The target was acetylglutamate kinase from Rhodospirillales.

Target sequence: MTDSADRRACHAPTIGDMEEMANEVLKELRETPFSQVVDQLLIRVMDFCDEEIEAEMGLESPYELLGLYSGVSMDKQSLFDMRTQPDMVFLYRRPILDYWCETGEDLRHVVRHVLIHEIGHHLGFSDEDMEAIENS

Starting nanobody (VHH), numbered sequentially along the chain: EVQLVESGGGLVQAGGSLRLSCAASGSVSNYRLSRWYRQAPGKQRELVASITDFGRTKYVDSVKGRFTISRDNAENTLYLQMNSLKPEDTAVYYCWDLYKGGGYHQYWGQGTQVTVSS

Computed backbone of the complex, before any changes:
């Protein structure tokens, strides 16, 4: 038996660690109905959503939001730039880690779950469709 | 357009149970978050419980172990099971939902009265 996994569990993943994990997961989603969009998505990991998002969504705490597809940024309404901006998926590190600790699930599975939900909701997938992708 | 309608409130003796429901009408998709709030006479509205689209729940300390929030996403109906009710739980209970559409949209119900007699 080795304690290596236990020692690594004592080190919280960094923003960079989570970005790398999320990008690996995104590549795996190429083998799902998400294949048409995943190569054009950018992942951004931040500790929390910004205060503007928190206020706009009526959040009681930034811990209530684990991820967000494309954000509600103000650069969105430029008519001439709409086609040139890639879609973004934001992952919020602190809420994700908080959820991970609460549930005891594998962190990679949590990150995958968040990505599938954000992408699927954007594409209009039902909860049943997203669950099927989750289990594939 | 979404409208939230609460039901299940009423008068109950201390120690009793009630189950509140909050049904969302209209074409609803991209559900993100639901909450129950309550407001007792002369007090500020307070958060009671919340549930996310990932199924994560949170409760104010005074109701932990007695109240359970849940949501049936197929029916777009939010529930609050209230057990071991106390007179201090007397309040108007409000549901609140957050949806993502062409932006983020918050919806409130009109409220349902819960009265717990001693």
């Amino acid at each position: 038996m080795t304690d290596s996994a236990d020692r690594r569990a004592c080190h919280a993943p960094t923003i960079g660690d989570m970005e790398e994990m999320a990008n690996e997961v995104l590549k795996e989603l190429r083998e799902t109905p998400f294949s048409q969009v995943v190569d054009q998505l950018l992942i951004r990991v931040m500790d929390f959503c910004d205060e503007e998002i928190e206020a706009e969504m009526g959040l009681e705490s930034p811990y209530e939001l684990l991820g967000l597809y494309s954000g509600v940024s103000m650069d969105k309404q430029s008519l001439f730039d709409m086609r040139t901006q890639p879609d973004m998926v934001f992952l919020y590190r602190r809420p994700i880690l908080d959820y991970w600790c609460e549930t005891g699930e594998d962190l990679r599975h949590v990150v995958r779950h968040v990505l599938i939900h954000e992408i699927g909701h954007h594409l209009g997938f039902s909860d049943e469709d997203m669950e099927a992708i989750e289990n594939s | 357009e979404v409208q939230l309608v609460e039901s299940g409130g009423g008068l109950v003796q201390a120690g009793g149970s009630l189950r509140l429901s909050c049904a969302a009408s209209g074409s609803v998709s991209n559900y993100r978050l639901s909450r129950w709030y309550r407001q007792a006479p002369g007090k500020q509205r307070e958060l009671v419980a919340s549930i996310t689209d990932f199924g994560r729940t949170k409760y104010v300390d005074s109701v932990k172990g007695r109240f359970t929030i849940s949501r049936d996403n197929a029916e777009n109906t939010l529930y609050l099971q209230m057990n071991s009710l106390k007179p201090e739980d007397t309040a108007v209970y409000y549901c609140w939902d957050l949806y993502k559409g062409g932006g983020y949209h918050q919806y409130w119900g009109q409220g349902t009265q819960v009265t717990v007699s001693s």

All structures and outcomes below were computed, and none was confirmed by experiment.

For the first candidate, with F54N in CDR2 and L98W and K100W in CDR3, predicted binding deteriorated sharply. In the starting binder, F54 lay against target L66, H113, V114 and H117, L98 rested on target M57, and K100 hydrogen-bonded to the backbone of target Y69. The variant could not be placed reliably. Losing an aromatic ring or crowding CDR3 with tryptophans could each have been responsible.

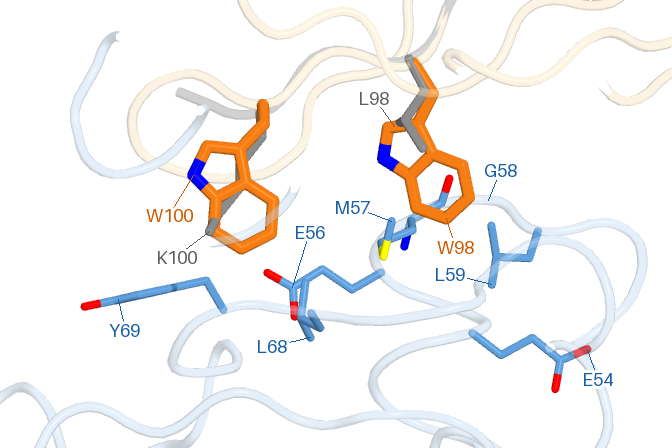
K100W and L98W, laid onto the earlier pose near target M57, L68 and Y69, with old side chains gray, new ones orange and target residues blue. Each close-up shows one of several predicted models, with close polar atoms joined by dashes; the description keeps to bonds found in a majority of the models.

As for N30Y in CDR1, F54Y in CDR2 and Y104W in CDR3, the nanobody ended up with better predicted binding, and this candidate became the running best. Binder position 30 stayed against target H121. The binder's Y54 kept the ring's packing and added a hydrogen bond to target E118, while W104 lay against target E56 and M57 instead of M57 and L68. More aromatic surface may have helped, but no single mutation could be credited.

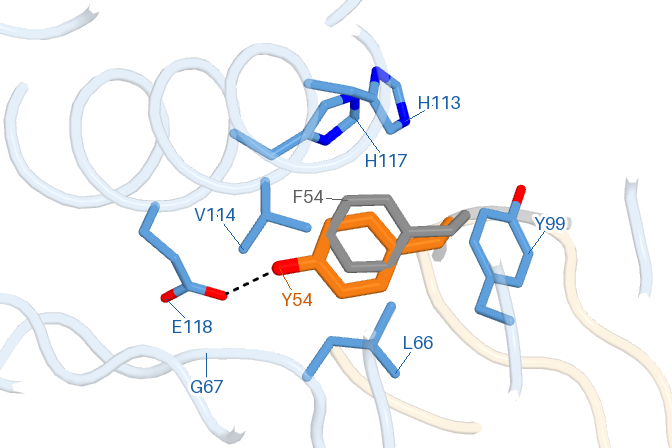
F54Y among target L66, H113, V114, H117 and E118.

When R35E was introduced in CDR1, the modelled complex was much weaker, and the mutation was dropped. The arginine had hydrogen-bonded to the backbone of target G58, leaned on target E60 and formed a salt bridge with target E64. No dependable pose emerged, plausibly because glutamate brought a negative charge to an already acidic patch.

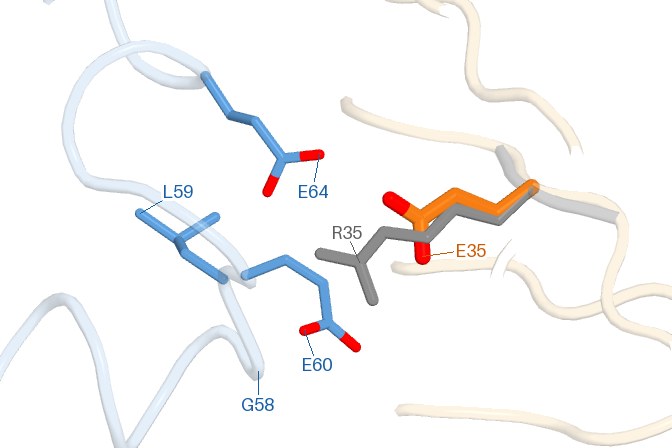
R35E, laid onto the earlier pose beside target G58, E60 and E64.

Scoring of the CDR1 mutations Y31F, R32I and R35H placed their predicted binding far below the running best. Binder Y31 had only grazed target H121, but R32 had paired with target E118 and bonded to the backbone of target G67, while R35 had engaged the acidic patch. The new pose was uncertain, though removing the arginines' charges seemed likelier to matter than removing a peripheral hydroxyl.

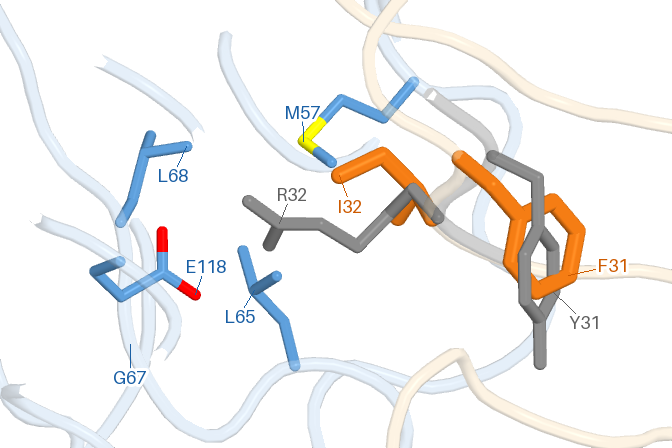
R32I and Y31F, laid onto the earlier pose near target M57, G67 and E118.

For the CDR2 variant T52L, D53E and Y54F, predicted binding improved, and all three mutations were carried forward. Leucine settled against target E64, which threonine had hardly reached. The longer E53 side chain of the binder hydrogen-bonded to the backbone of target L66, though it remained near the like-charged target E118. Restoring binder F54 gave up the hydrogen bond to target E118 and added packing with target Y99, suggesting that the hydroxyl was dispensable.

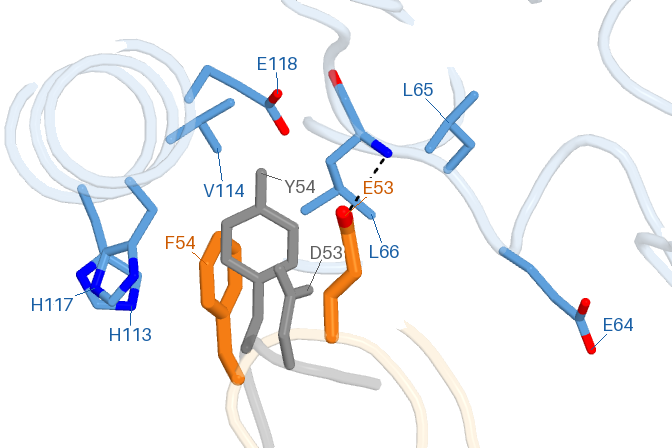
Y54F and D53E beside target L66, H113, V114, H117 and E118.

As for R32N in CDR1 with W96Y and Q106M in CDR3, predicted binding ended up far worse. Binder position 32 exchanged its links to target G67 and E118 for a hydrogen bond to target H121. The new tyrosine bonded to the backbone of target M57, while methionine lost glutamine's bond to the backbone of target E56. The added contacts apparently did not repay the losses.

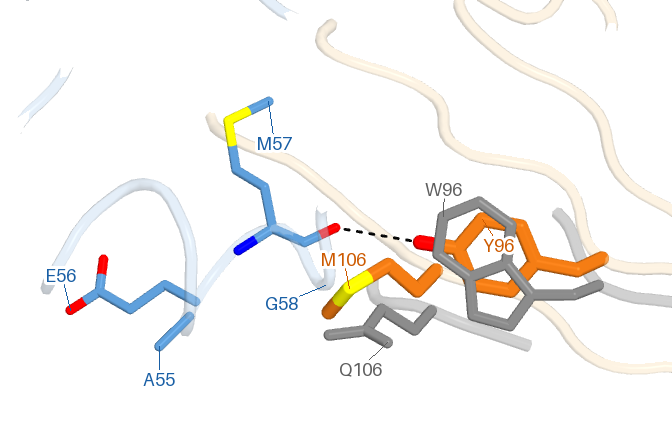
Q106M and W96Y near target E56, M57 and G58.

When Y30S in CDR1 and L52S and E53D in CDR2 were introduced, the complex was predicted to be weaker. The small serines largely withdrew from target H121 and E64, respectively, and aspartate bonded to target H121 instead of the L66 backbone. Polar contacts returned elsewhere, including a salt bridge from binder K58 to target E102, but the lost packing may have mattered more.

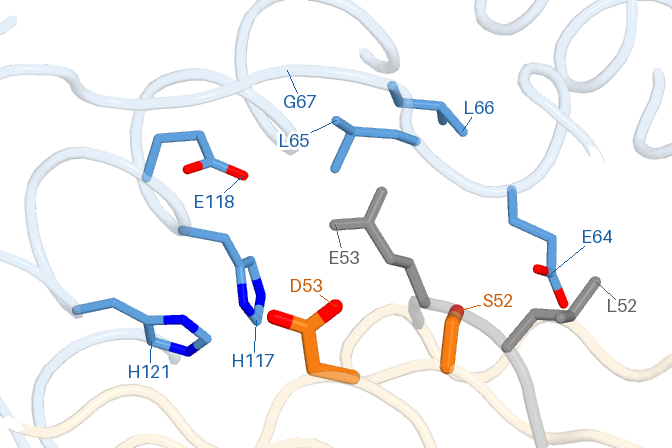
E53D and L52S near target E64, L66, E118 and H121.

Scoring of R32K and L33E in CDR1 with W96Y in CDR3 put computed binding well below the running best. Lysine preserved the links to target G67 and E118. However, binder E33 set a negative charge beside target E64, and Y96 only skimmed target G58, where tryptophan had rested. Repulsion and looser packing were both plausible causes, so whether lysine alone could replace arginine remained open.

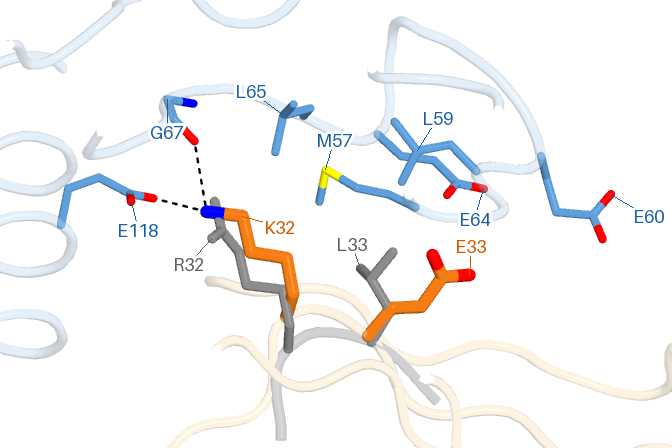
R32K and L33E near target E64, L65, G67 and E118.

For the Y99L variant in the binder's CDR3, predicted binding improved, making it the running best. Neither side chain held a steady contact with the target, so direct contacts did not explain the gain. Nearby, binder W104 shifted from target L68 to H121, and binder Q106 gained packing against target G58. The mutation may have acted by letting the loop settle differently.

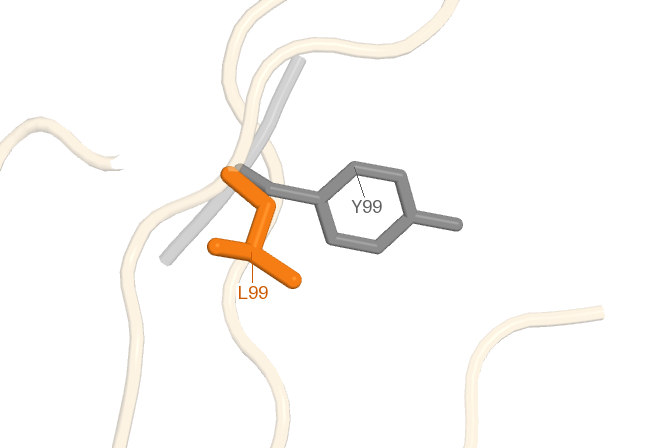
Y99L in the binder, with no target residue close enough to be drawn.

As for Y30F and R35N in CDR1 with F54T in CDR2, the binder ended up far worse in predicted binding. Its Y30 had lain against target H121, G124 and F125, hydrogen-bonding to the G124 and F125 backbone. The candidate removed that tyrosine's hydroxyl, the charge of binder R35 and the ring of binder F54 together. Without a trustworthy pose or separate tests, their costs could not be apportioned.

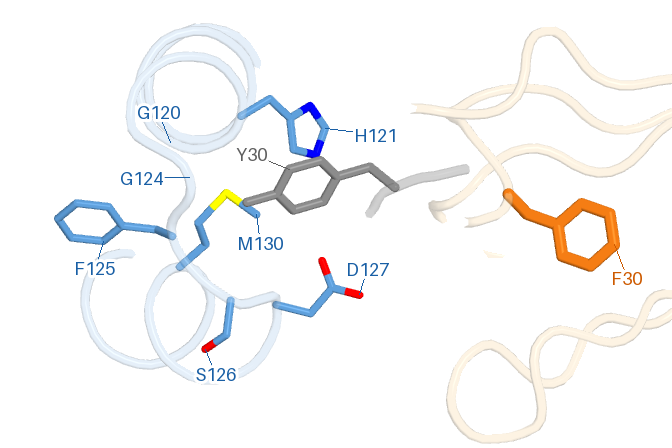
Y30F, laid onto the earlier pose near target H121, G124 and F125.

When E53Q was introduced in CDR2, the complex was about as tight as before in the prediction, and glutamate stayed. The neutral amide relieved the like-charge pairing with target E118 but lost the hydrogen bond to the backbone of target L66. These effects may have cancelled, or both may have been small.

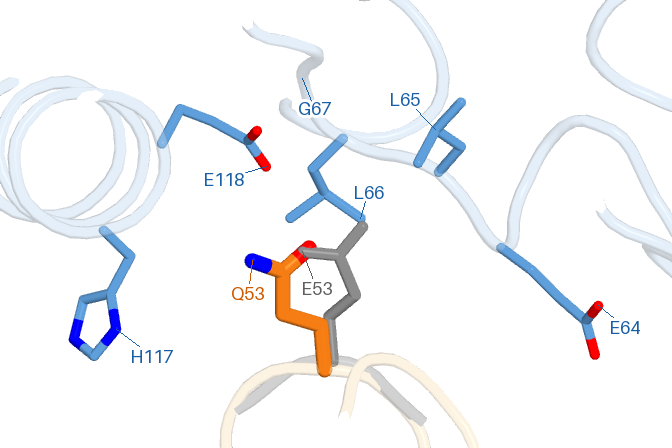
E53Q beside target L66, H117 and E118.

Scoring of L33A in CDR1 placed its expected binding below the running best. Leucine had only brushed target L59 and E64, and alanine made no lasting contact. So light a contact explained the loss poorly. Leucine may have supported the surrounding structure, since binder R56 also lost its salt bridge to target E102.

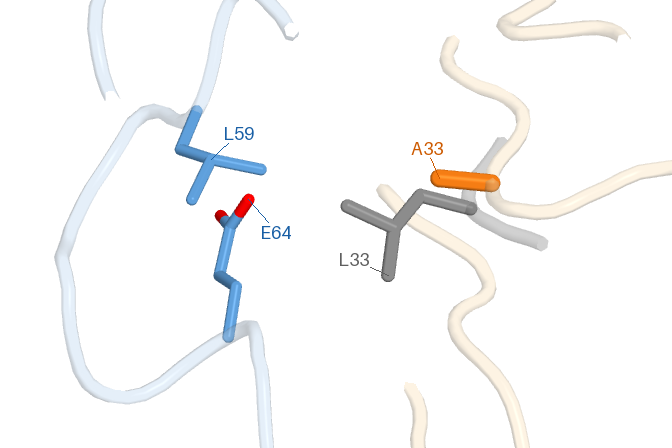
L33A near target L59 and E64.

For the variant with R32I in CDR1 and W96A and L98I in CDR3, predicted binding deteriorated greatly. Both isoleucines touched target M57, but arginine's links to target G67 and E118 were gone, and alanine no longer reached target G58. Binder R35 also lost its salt bridge to target E60. Hydrophobic contact with the methionine seemed a poor substitute.

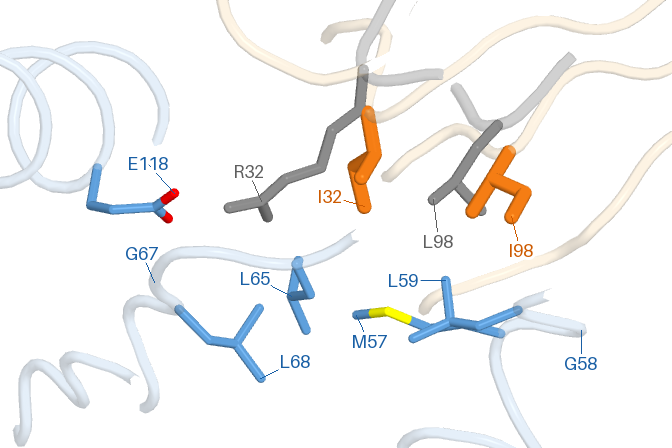
R32I and L98I near target M57, G67 and E118.

As for R32V, E53I and K100G, one in each CDR, predicted binding ended up worse. Valine could not reproduce arginine's polar contacts, and isoleucine leaned on target L66 without bonding to its backbone. Binder K100 had by then been only fleetingly near target H121, so the lost arginine was the likelier cause, although it was not isolated here.

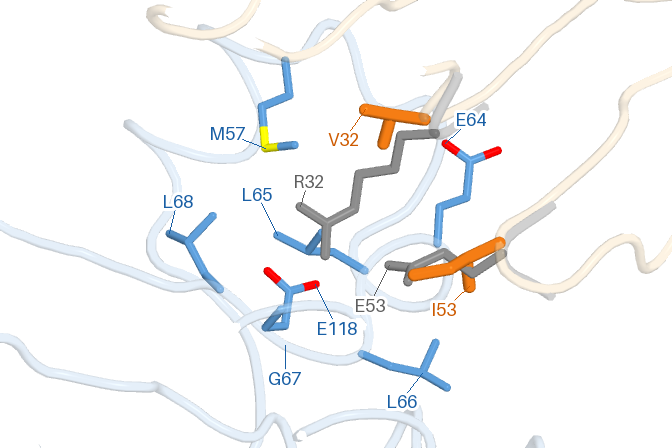
E53I and R32V near target M57, L66, G67 and E118.

When R32Y was introduced alone in CDR1, the modelled complex was far weaker. Tyrosine found no stable partner, forfeiting the packing with target L65, the hydrogen bond to target G67 and the salt bridge to target E118. This single mutation suggested that the site needed a long, positively charged side chain, and that bulk alone was not enough.

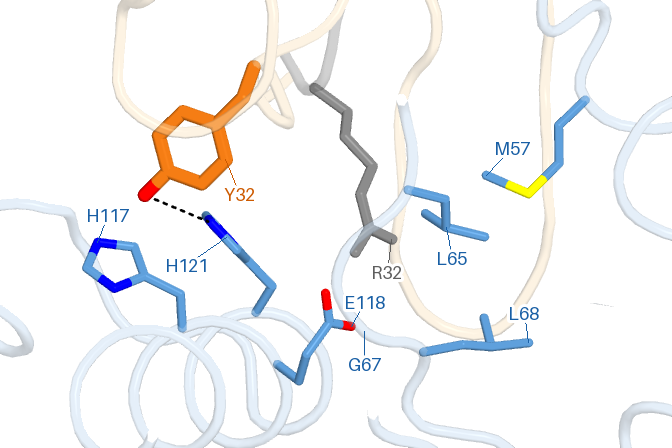
R32Y near target L65, G67 and E118.

The overall best was therefore the candidate that introduced Y99L. It carried N30Y, T52L, D53E, Y99L and Y104W, with position 54 back at phenylalanine. Its interface was modelled with confidence, and its predicted binding was far better than that of the start.

Final sequence: EVQLVESGGGLVQAGGSLRLSCAASGSVSYYRLSRWYRQAPGKQRELVASILEFGRTKYVDSVKGRFTISRDNAENTLYLQMNSLKPEDTAVYYCWDLLKGGGWHQYWGQGTQVTVSS

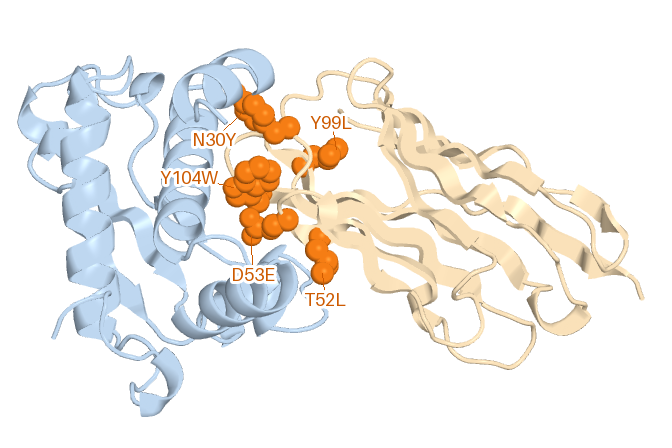
The final complex, with the target pale blue, the binder pale orange and side chains that differ from the start as orange spheres.

The predictions favored a binder that met this acidic surface with positive charge: R32 reaching target E118 and the G67 backbone, and R35 reaching target E60, E64 and the G58 backbone. Single mutations supported both. Binder R56 likewise paired with target D98 and E102, though it was never varied.

Around these charges, the predictions favored large packing side chains: an aromatic ring at binder position 54 against target L66, H113, V114 and H117, tyrosine at 30 by target H121, leucine at 52 on target E64, and tryptophans at 96 and 104 by target G58 and M57, respectively. That evidence came from combined mutations and was less certain. Leucine was preferred to alanine at binder position 33 and to tyrosine at 99, perhaps for loop shape, while 53 accepted glutamate or glutamine. The changes to avoid were uncharged replacements for R32 or R35, acidic side chains facing target E60 and E64, and probably small residues in place of the packing aromatics.